The target is the sporulation-specific cell division protein Francci3_3418 from Frankia casuarinae.

Target sequence: MLRHSSTPAHVVARDLSVDYVTEEGEREAIPGTLRYDPADPFAVELILRPGEEAITWIFARALLAEGIEVPAGTGDVRIRPTRSKGQTVITVSLSSPSGHADLELAKSKVTAFLADCHGQVPAGRESNGIDWNNELHMLLRTRNT

Starting minibinder sequence: MLEKEKEGNVVTIYWVTRDGDGEELRTEVAVMDYKDGEITFISATLDEEIQKRLKAVYDEILN

Predicted structure:
């Protein structure tokens, strides 16, 4: 018997240790969180806590899902499966005008997070989470110039 | 939040996510075109009800 899936959607979050890879090839572990809010159904957040203030990166849930299988992304966020010390990890490469960072996440943690996300909002059903009445109202009030 | 872009008769609807630092993610949720007297969708992931609503306001979206 299939499990009933009518449970209200809710925020998914998983804490994990994230390895920051320096230019010298050294690894520094940083507390992090992967977070998904169904109200913003296309995006995931990677929250890094290297100190008192959190650093948050947003990127496509679909990018993360692709990146655990094959290299994905062509812009500021690139995600790929890699090998580190004999284990498969997920490398997230972040670019900005001020620099570049490689982060390594345990594949099992990323996979579990995505499974939780897809349990809330299945892949391909992201648009069903949008409040179309409100969003179209707001969209149609915007000037076209 | 939804945003729109247009080029000729092609209207692209984006869902836009912004964080508190101004980082922006834009996700294409619908592309509509007017061809041969019809409004057509390139996106296949929208429910029929939403597709009908977007078709009904296509001219308003273009303006």
């Amino acid at each position: 018997m299939l499990r009933h899936s009518s449970t209200p959607a809710h925020v998914v979050a998983r804490d994990l240790s994230v390895d920051y890879v320096t230019e010298e090839g050294e690894r520094e572990a940083i507390p992090g969180t992967l977070r998904y809010d169904p109200a913003d159904p296309f995006a995931v957040e990677l929250i890094l806590r290297p100190g008192e203030e959190a650093i948050t990166w947003i990127f496509a849930r679909a990018l993360l899902a692709e990146g655990i299988e094959v290299p994905a992304g062509t812009g500021d966020v690139r995600i790929r499966p890699t090998r580190s010390k004999g284990q498969t990890v997920i490398t997230v490469s972040l670019s900005s005008p001020s620099g570049h960072a490689d982060l390594e996440l345990a594949k099992s943690k990323v996979t579990a997070f995505l499974a939780d996300c897809h349990g809330q909002v299945p892949a391909g059903r992201e648009s069903n989470g949008i409040d179309w009445n409100n969003e179209l109202h707001m969209l149609l009030r915007t000037r076209n110039t | 939040m939804l945003e729109k872009e247009k080029e000729g008769n092609v209207v692209t609807i984006y869902w836009v996510t912004r964080d508190g630092d101004g980082e922006e993610l834009r996700t294409e949720v619908a592309v509509m075109d007017y061809k041969d007297g019809e409004i057509t969708f390139i996106s296949a992931t929208l429910d029929e009800e939403i597709q009908k609503r977007l078709k009904a306001v296509y001219d308003e979206i273009l303006n």

All structures and binding outcomes here are computed predictions, not laboratory measurements.

## Variant 1: K4W

Lys4, on the binder's first strand, rests against target Leu139. With K4W, predicted binding is about the same, so the starting design remains the template, the best design so far and the base for the next variant. Trp4 keeps that contact and reaches target Asn144 and Thr145, but packing lost elsewhere may offset the gain.

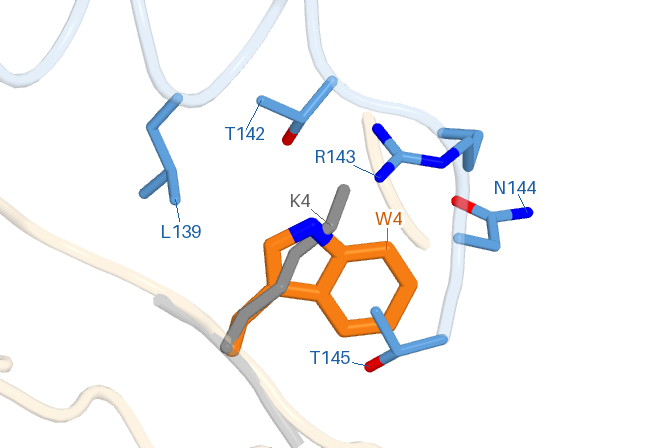
K4W near target Leu139 and Thr142 to Thr145, with the old side chain gray, the new one orange and target residues blue. Here and below, any dashes link polar atoms that lie close in one sampled model; the discussion ignores those that don't recur across predictions.

## Variant 2: K4Y, T27D, V29L, D47S

Binder Lys4 meets target Leu139, Thr27 and Val29 on the third strand lie against target Phe42, and loop residue Asp47 grazes target Asn128. The variant is a slightly poorer predicted binder and is set aside. Tyr4 adds target Arg143, Asp27 and Leu29 stay on Phe42, and Ser47 has no stable partner. Aspartate's charge beside an aromatic ring may be the cost, though it is not tested alone.

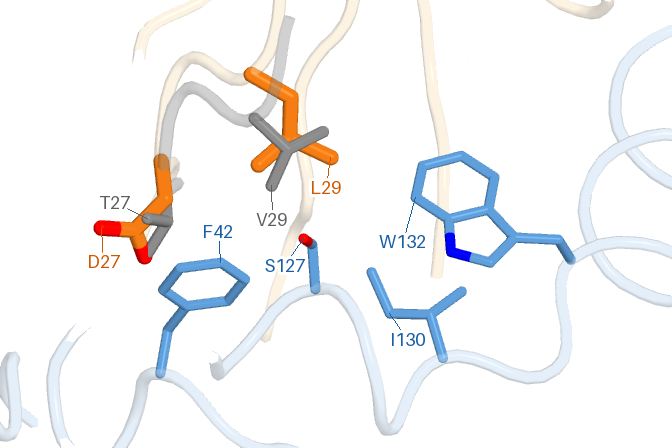
V29L and T27D with target Phe42, Ile130 and Trp132.

## Variant 3: M1P, T17S, V29L, D47P

Thr17, on the binder's second strand, hydrogen-bonds to target Asp40 and packs against it, Ala43 and Ile58. Binder Val29 meets target Phe42, while Met1 and Asp47 brush target Glu135 and Asn128, respectively. This is a better predicted binder, and all four mutations enter the template. Ser17 keeps the hydrogen bond without the packing, Leu29 stays on Phe42, and both prolines remain peripheral. The contacts do not explain the gain, though the prolines might stiffen their loops.

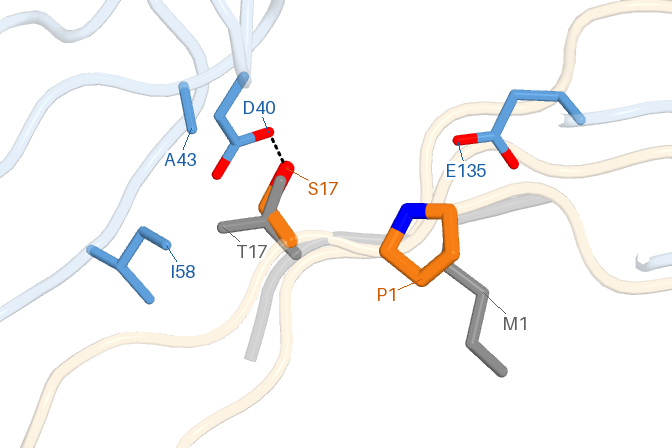
T17S and M1P with target Asp40, Ala43, Ile58 and Glu135.

## Variant 4: E3I

Binder Glu3 only skims target Leu139. E3I makes little difference to predicted binding and is not kept. Ile3 stays at the margin, probably too far out to bury much surface, and new hydrogen bonds from neighboring Lys4 to the target backbone bring no evident benefit.

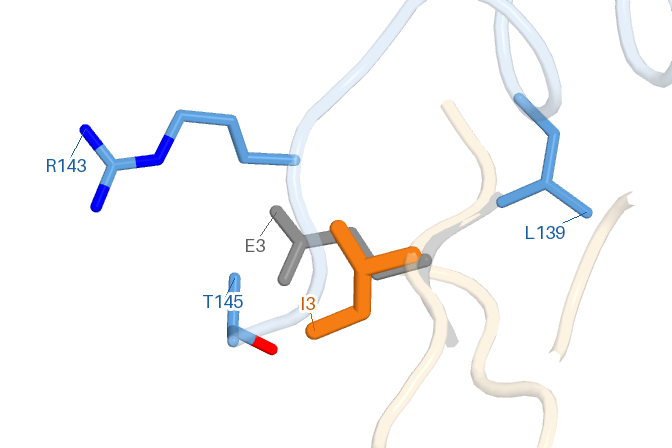
E3I with target Leu139, Arg143 and Thr145.

## Variant 5: K4Y, T40S, R53Q, N63S

Arg53, on the binder's helix, hydrogen-bonds to target Asn133 and leans on Leu136. Binder Lys4 meets target Leu139, while Thr40 and Asn63 have no lasting contact. Predicted binding holds level, and the template stands. Tyr4 adds packing and a hydrogen bond at target Arg143, whereas the shorter Gln53 nearly disengages. These effects may cancel, or both may be small.

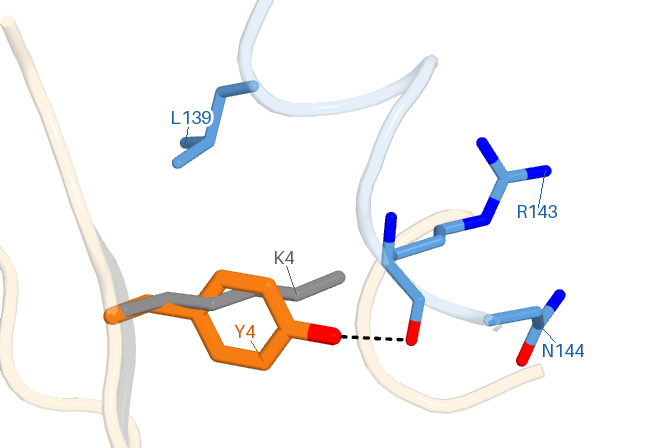
K4Y with target Leu139, Arg143 and Asn144.

## Variant 6: P1N, D19F, E24W, N63H

Binder loop residue Asp19 sits against target Ile58, which binder Glu24 also grazes. At the binder's ends, Pro1 brushes target Glu135 and Asn63 is free. The result is a poorer predicted binder. Phe19 spreads across target Asp40, Ala43, Glu45 and Ile58, His63 makes a backbone hydrogen bond to target Arg143, and Asn1 and Trp24 stay marginal. Covering two acidic groups with a nonpolar ring may be costly, but any of the four mutations could contribute.

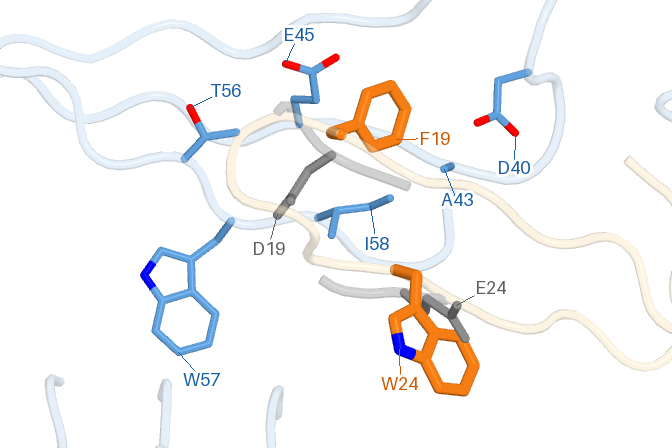
D19F and E24W with target Asp40, Ala43, Glu45 and Ile58.

## Variant 7: D19Y

Here only binder Asp19, beside target Ile58, changes. D19Y gives a far poorer predicted binder. The binder can no longer be placed reliably, so there are no new contacts to interpret. Together with variant 6, this suggests that the loop accommodates an aromatic ring badly at this position.

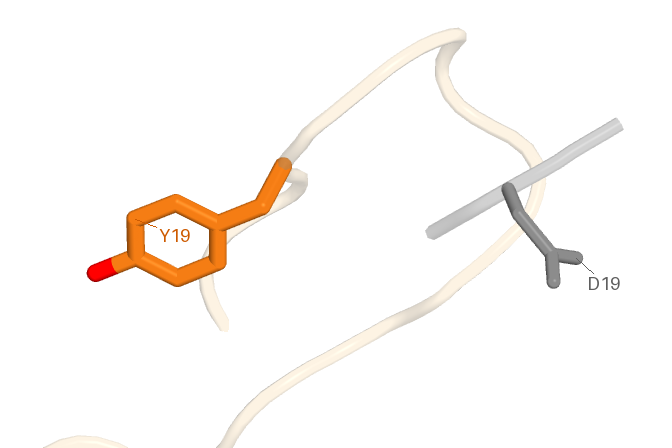
D19Y with the old binder laid onto the new pose and no target residue near enough to draw.

## Variant 8: Y58M

Tyr58, on the binder's helix, has no consistent contact with the target. Y58M yields a better predicted binder and joins the template. Met58 itself only grazes target Leu139, but binder Val57, Glu60 and Ile61 gain packing against target Leu136, Leu140 and Leu139, respectively. The slimmer, flexible methionine probably lets the two helices settle together.

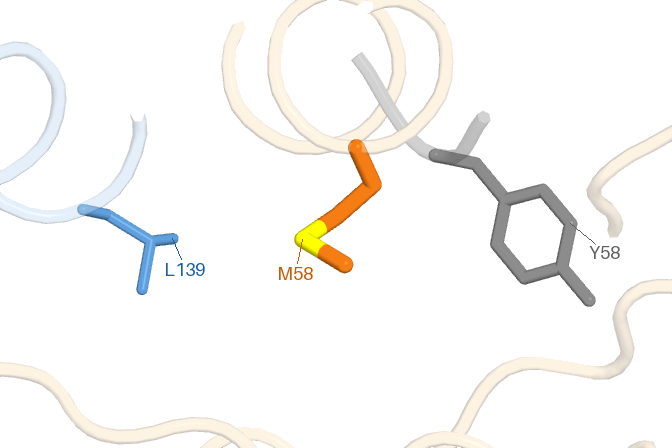
Y58M with target Leu139.

## Variant 9: E3N

Binder Glu3 lies at the fringe of target Leu139. The E3N variant is neither a better nor a poorer predicted binder, and is not carried forward. Asn3 touches Leu139 just as lightly. Acidic, nonpolar and neutral polar residues all fare alike, suggesting that this side chain contributes little.

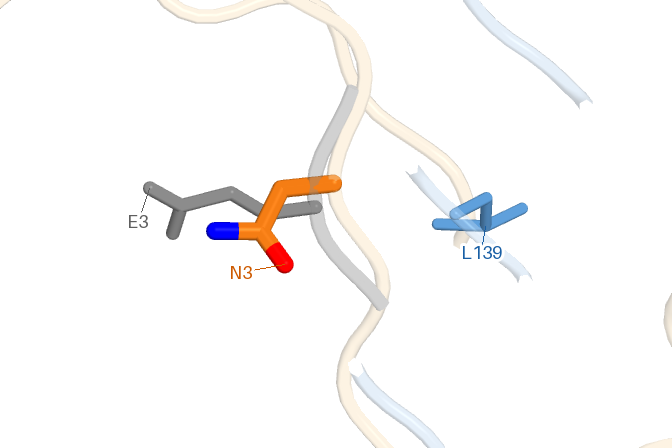
E3N with target Leu139.

## Variant 10: R53L

Binder Arg53 offers a hydrogen bond to target Asn133 and packing to Leu136. R53L leaves predicted binding essentially unchanged, so arginine stays. Leu53 retains the packing without the bond, which suggests that the bond is dispensable or that leucine's nonpolar surface makes up for it.

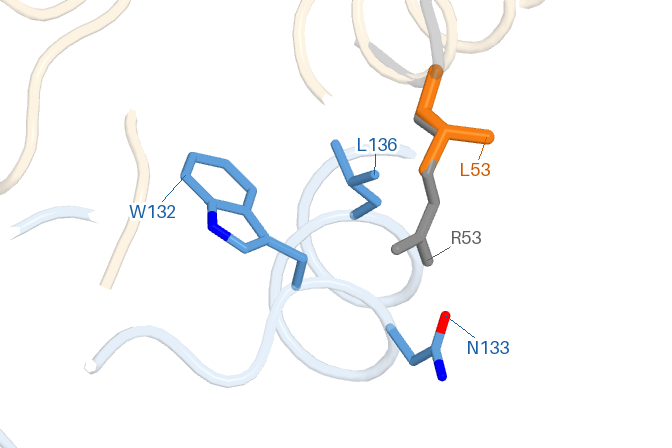
R53L with target Trp132, Asn133 and Leu136.

## Variant 11: K6Q, S17K, L25Y, L29V

Binder Ser17 hydrogen-bonds to target Asp40, Leu25 nestles among target Ala43, Phe59 and Ala60, and Leu29 meets target Phe42. Binder Lys6 has no regular partner. Together the mutations make a far poorer predicted binder. The pose shifts: Lys17 bonds to the backbone of target Ala39, Tyr25 moves to target Ile58, and Val29 nearly loses Phe42. Binder Trp15 also comes off target Pro41 and Phe42. The larger residues at 17 and 25 plausibly push the sheet out of place.

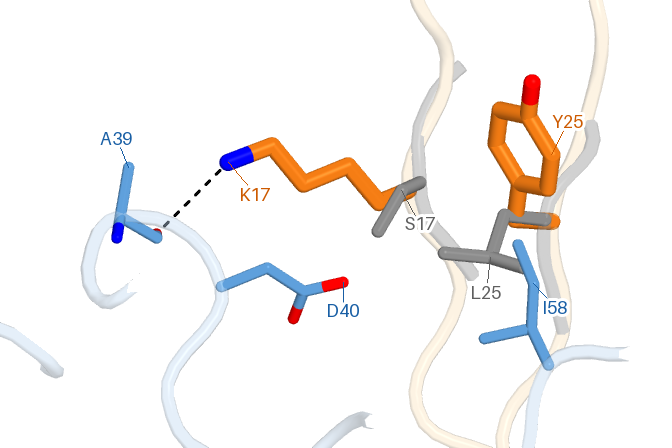
L25Y and S17K with target Ala39, Asp40 and Ile58, the old binder laid onto the new pose.

## Variant 12: K6L

Lys6, on the binder's first strand, makes no sustained target contact. Predicted binding with K6L matches the template, which is retained. Leu6 finds no partner either, so the position appears to lie outside the interface.

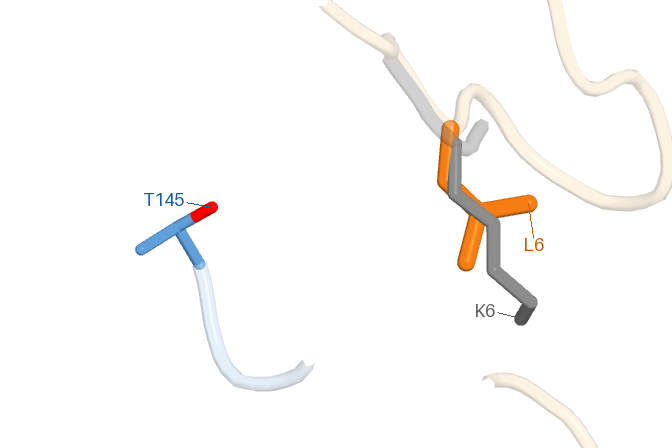
K6L with target Thr145.

## Variant 13: K4T, W15Y, I50V, R53Y

Trp15, on the binder's second strand, hydrogen-bonds to target Asp40 and packs against Pro41, Phe42, Ile130 and Glu135. Binder Lys4 engages target Leu139 and Thr142, Ile50 meets target Trp132, and Arg53 meets target Asn133 and Leu136. This combination is a far poorer predicted binder. Tyr15 bonds to the backbone of target Ala39 instead of Asp40 and loses Glu135, while Thr4 loses the Thr142 bond. Val50 and Tyr53 keep their partners, making the missing tryptophan the leading suspect, though not an isolated cause.

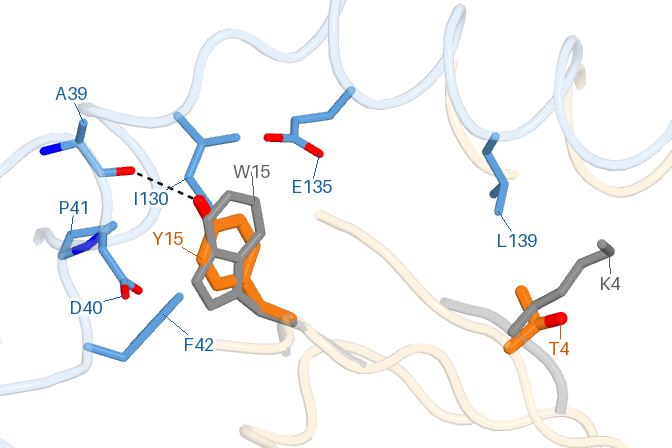
W15Y and K4T with target Ala39 to Phe42, Ile130, Glu135 and Leu139.

## Variant 14: K6I

The unengaged binder Lys6 now becomes isoleucine. There is no appreciable change in predicted binding, and lysine stays. Ile6 just reaches target Asn144, but as with leucine, there seems to be little here for a nonpolar side chain to cover.

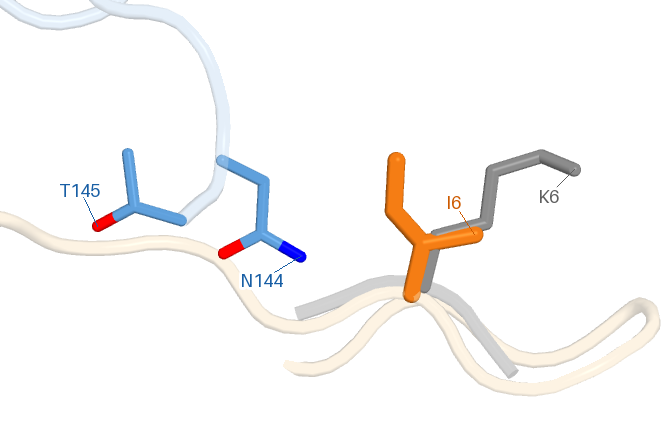
K6I with target Asn144 and Thr145.

## Variant 15: W15K, D21S, E23L, E24M

Binder Trp15 bridges the target's Asp40 to Phe42 loop and its Ile130 and Glu135. Binder Asp21 skims target Thr56, as Glu23 and Glu24 do target Ile58. A far poorer predicted binder results. Lys15 holds only Phe42 and Ile130. Ser21 bonds to the Thr56 backbone, Leu23 meets target Trp57, and Met24 loses contact. The added loop contacts probably cannot replace the broad indole ring and its hydrogen bond.

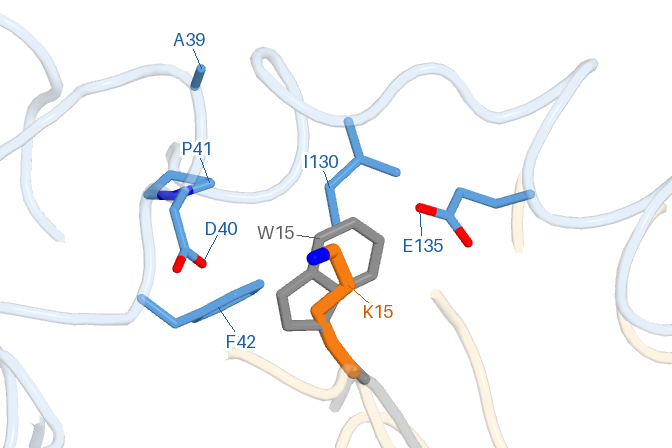
W15K with target Asp40, Pro41, Phe42, Ile130 and Glu135.

## Variant 16: L25F, T27W, V57M, I61Y

On the binder's sheet, Leu25 contacts target Ala43, Phe59 and Ala60, and Thr27 contacts target Phe42. On its helix, Val57 and Ile61 together cover target Leu136, Leu139, Leu140 and Arg143. Enlarging all four produces a far poorer predicted binder. Phe25 leaves its site for target Ile58, Trp27 reaches Ala60, Met57 keeps its contacts, and Tyr61 trades some packing for hydrogen bonds to the target backbone. Phe25 echoes Tyr25 in variant 11, suggesting that a ring does not fit leucine's niche.

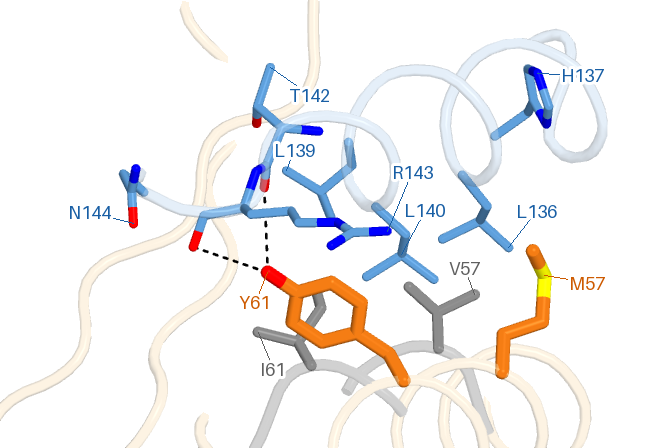
I61Y and V57M with target Leu136, Leu139, Leu140, Thr142 and Arg143.

## Variant 17: P1K, W15N, E23Y, R53L

Binder Trp15 spans the target patch around Asp40, Phe42 and Ile130, and Arg53 meets target Asn133 and Leu136. Binder Pro1 and Glu23 lightly touch target Glu135 and Ile58, respectively. The variant is a far poorer predicted binder. Asn15 retains only Phe42, Tyr23 reaches target Trp57, Leu53 keeps Leu136, and Lys1 remains marginal. Since R53L alone is neutral, the shrunken contact at position 15 is the likeliest cause.

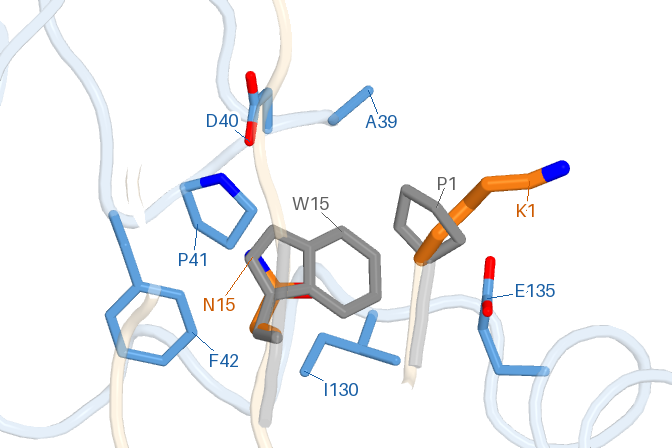
W15N and P1K with target Asp40, Phe42, Ile130 and Glu135.

## Variant 18: K4W, I13V, D21K, E23N

Binder Lys4 lies on target Leu139 and hydrogen-bonds to Thr142. Binder Ile13 is off the interface, while Asp21 and Glu23 graze target Thr56 and Ile58. This is a slightly better predicted binder and becomes the template. Trp4 preserves both lysine contacts, and the other three remain marginal or out of contact. Binder Leu54 and Val57 gain packing on target Leu136 and Leu139, which may explain the small gain. No single mutation can be credited, and K4W alone is neutral in the starting design.

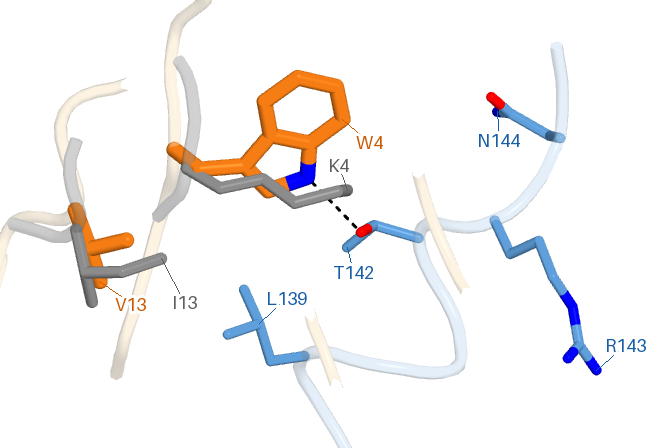
K4W and I13V with target Leu139 and Thr142 to Asn144.

## Variant 19: W15Q, N23L, T27F, P47N

Binder Trp15 bonds to target Asp40 and shares target Phe42 with binder Thr27. In the binder's loops, Asn23 brushes target Thr56 and Ile58, and Pro47 brushes target Ser127. The mutations give a poorer predicted binder and are dropped. Gln15 keeps only target Phe42 and Ile130, Leu23 settles on Ile58, and Asn47 disengages. Phe27 extends to target Ala43 and Ala60, both of which binder Leu25 loses. Removing the indole and crowding Leu25 may each contribute.

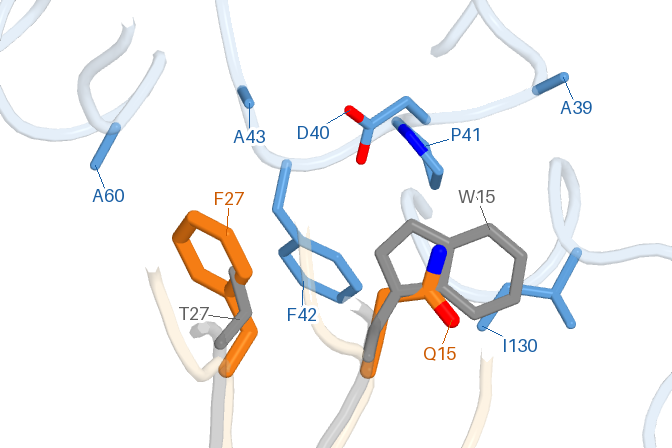
W15Q and T27F with target Asp40, Phe42, Ala43, Ala60 and Ile130.

## The resulting design

Variant 18 is the best overall, a far better predicted binder than the start, with a confidently modelled interface. It carries M1P, K4W, I13V, T17S, D21K, E23N, V29L, D47P and Y58M.

Final sequence: PLEWEKEGNVVTVYWVSRDGKGNELRTELAVMDYKDGEITFISATLPEEIQKRLKAVMDEILN

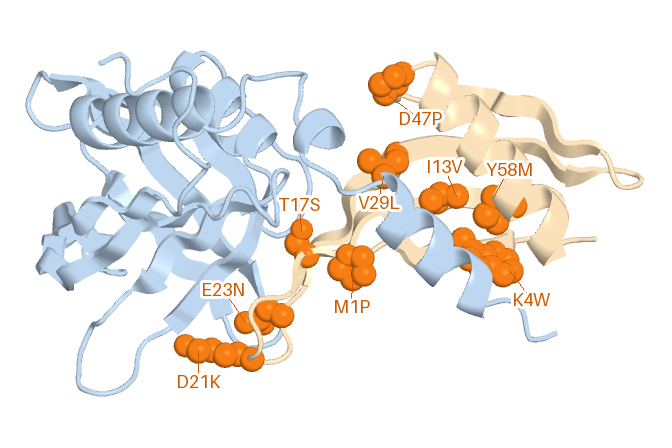
The final complex, with the target pale blue, the binder pale orange and side chains that differ from the start as orange spheres.

## What the target wants

On the binder's sheet, the predictions favor tryptophan at 15, bonding to target Asp40 while covering Pro41, Phe42, Ile130 and Glu135. Every variant that replaces it fares worse, although each carries other mutations. They also favor a small hydroxyl side chain at 17 for Asp40, leucine at 25 for target Ala43, Phe59 and Ala60, and modest uncharged residues at 27 and 29 around Phe42.

The target's Trp132, Leu136, Leu139 and Leu140 are served by nonpolar binder residues at 2, 46, 50, 54, 57 and 61, with methionine preferred to tyrosine at 58. Binder position 4 accepts lysine or tryptophan, 53 accepts arginine or leucine, and 3 and 6 are tolerant.

The predictions argue against aromatic rings at binder position 19 and, less directly, against rings at 25, bulk or charge at 27, and a long side chain at 17. Extra contacts with the target's last few residues do not by themselves improve predicted binding.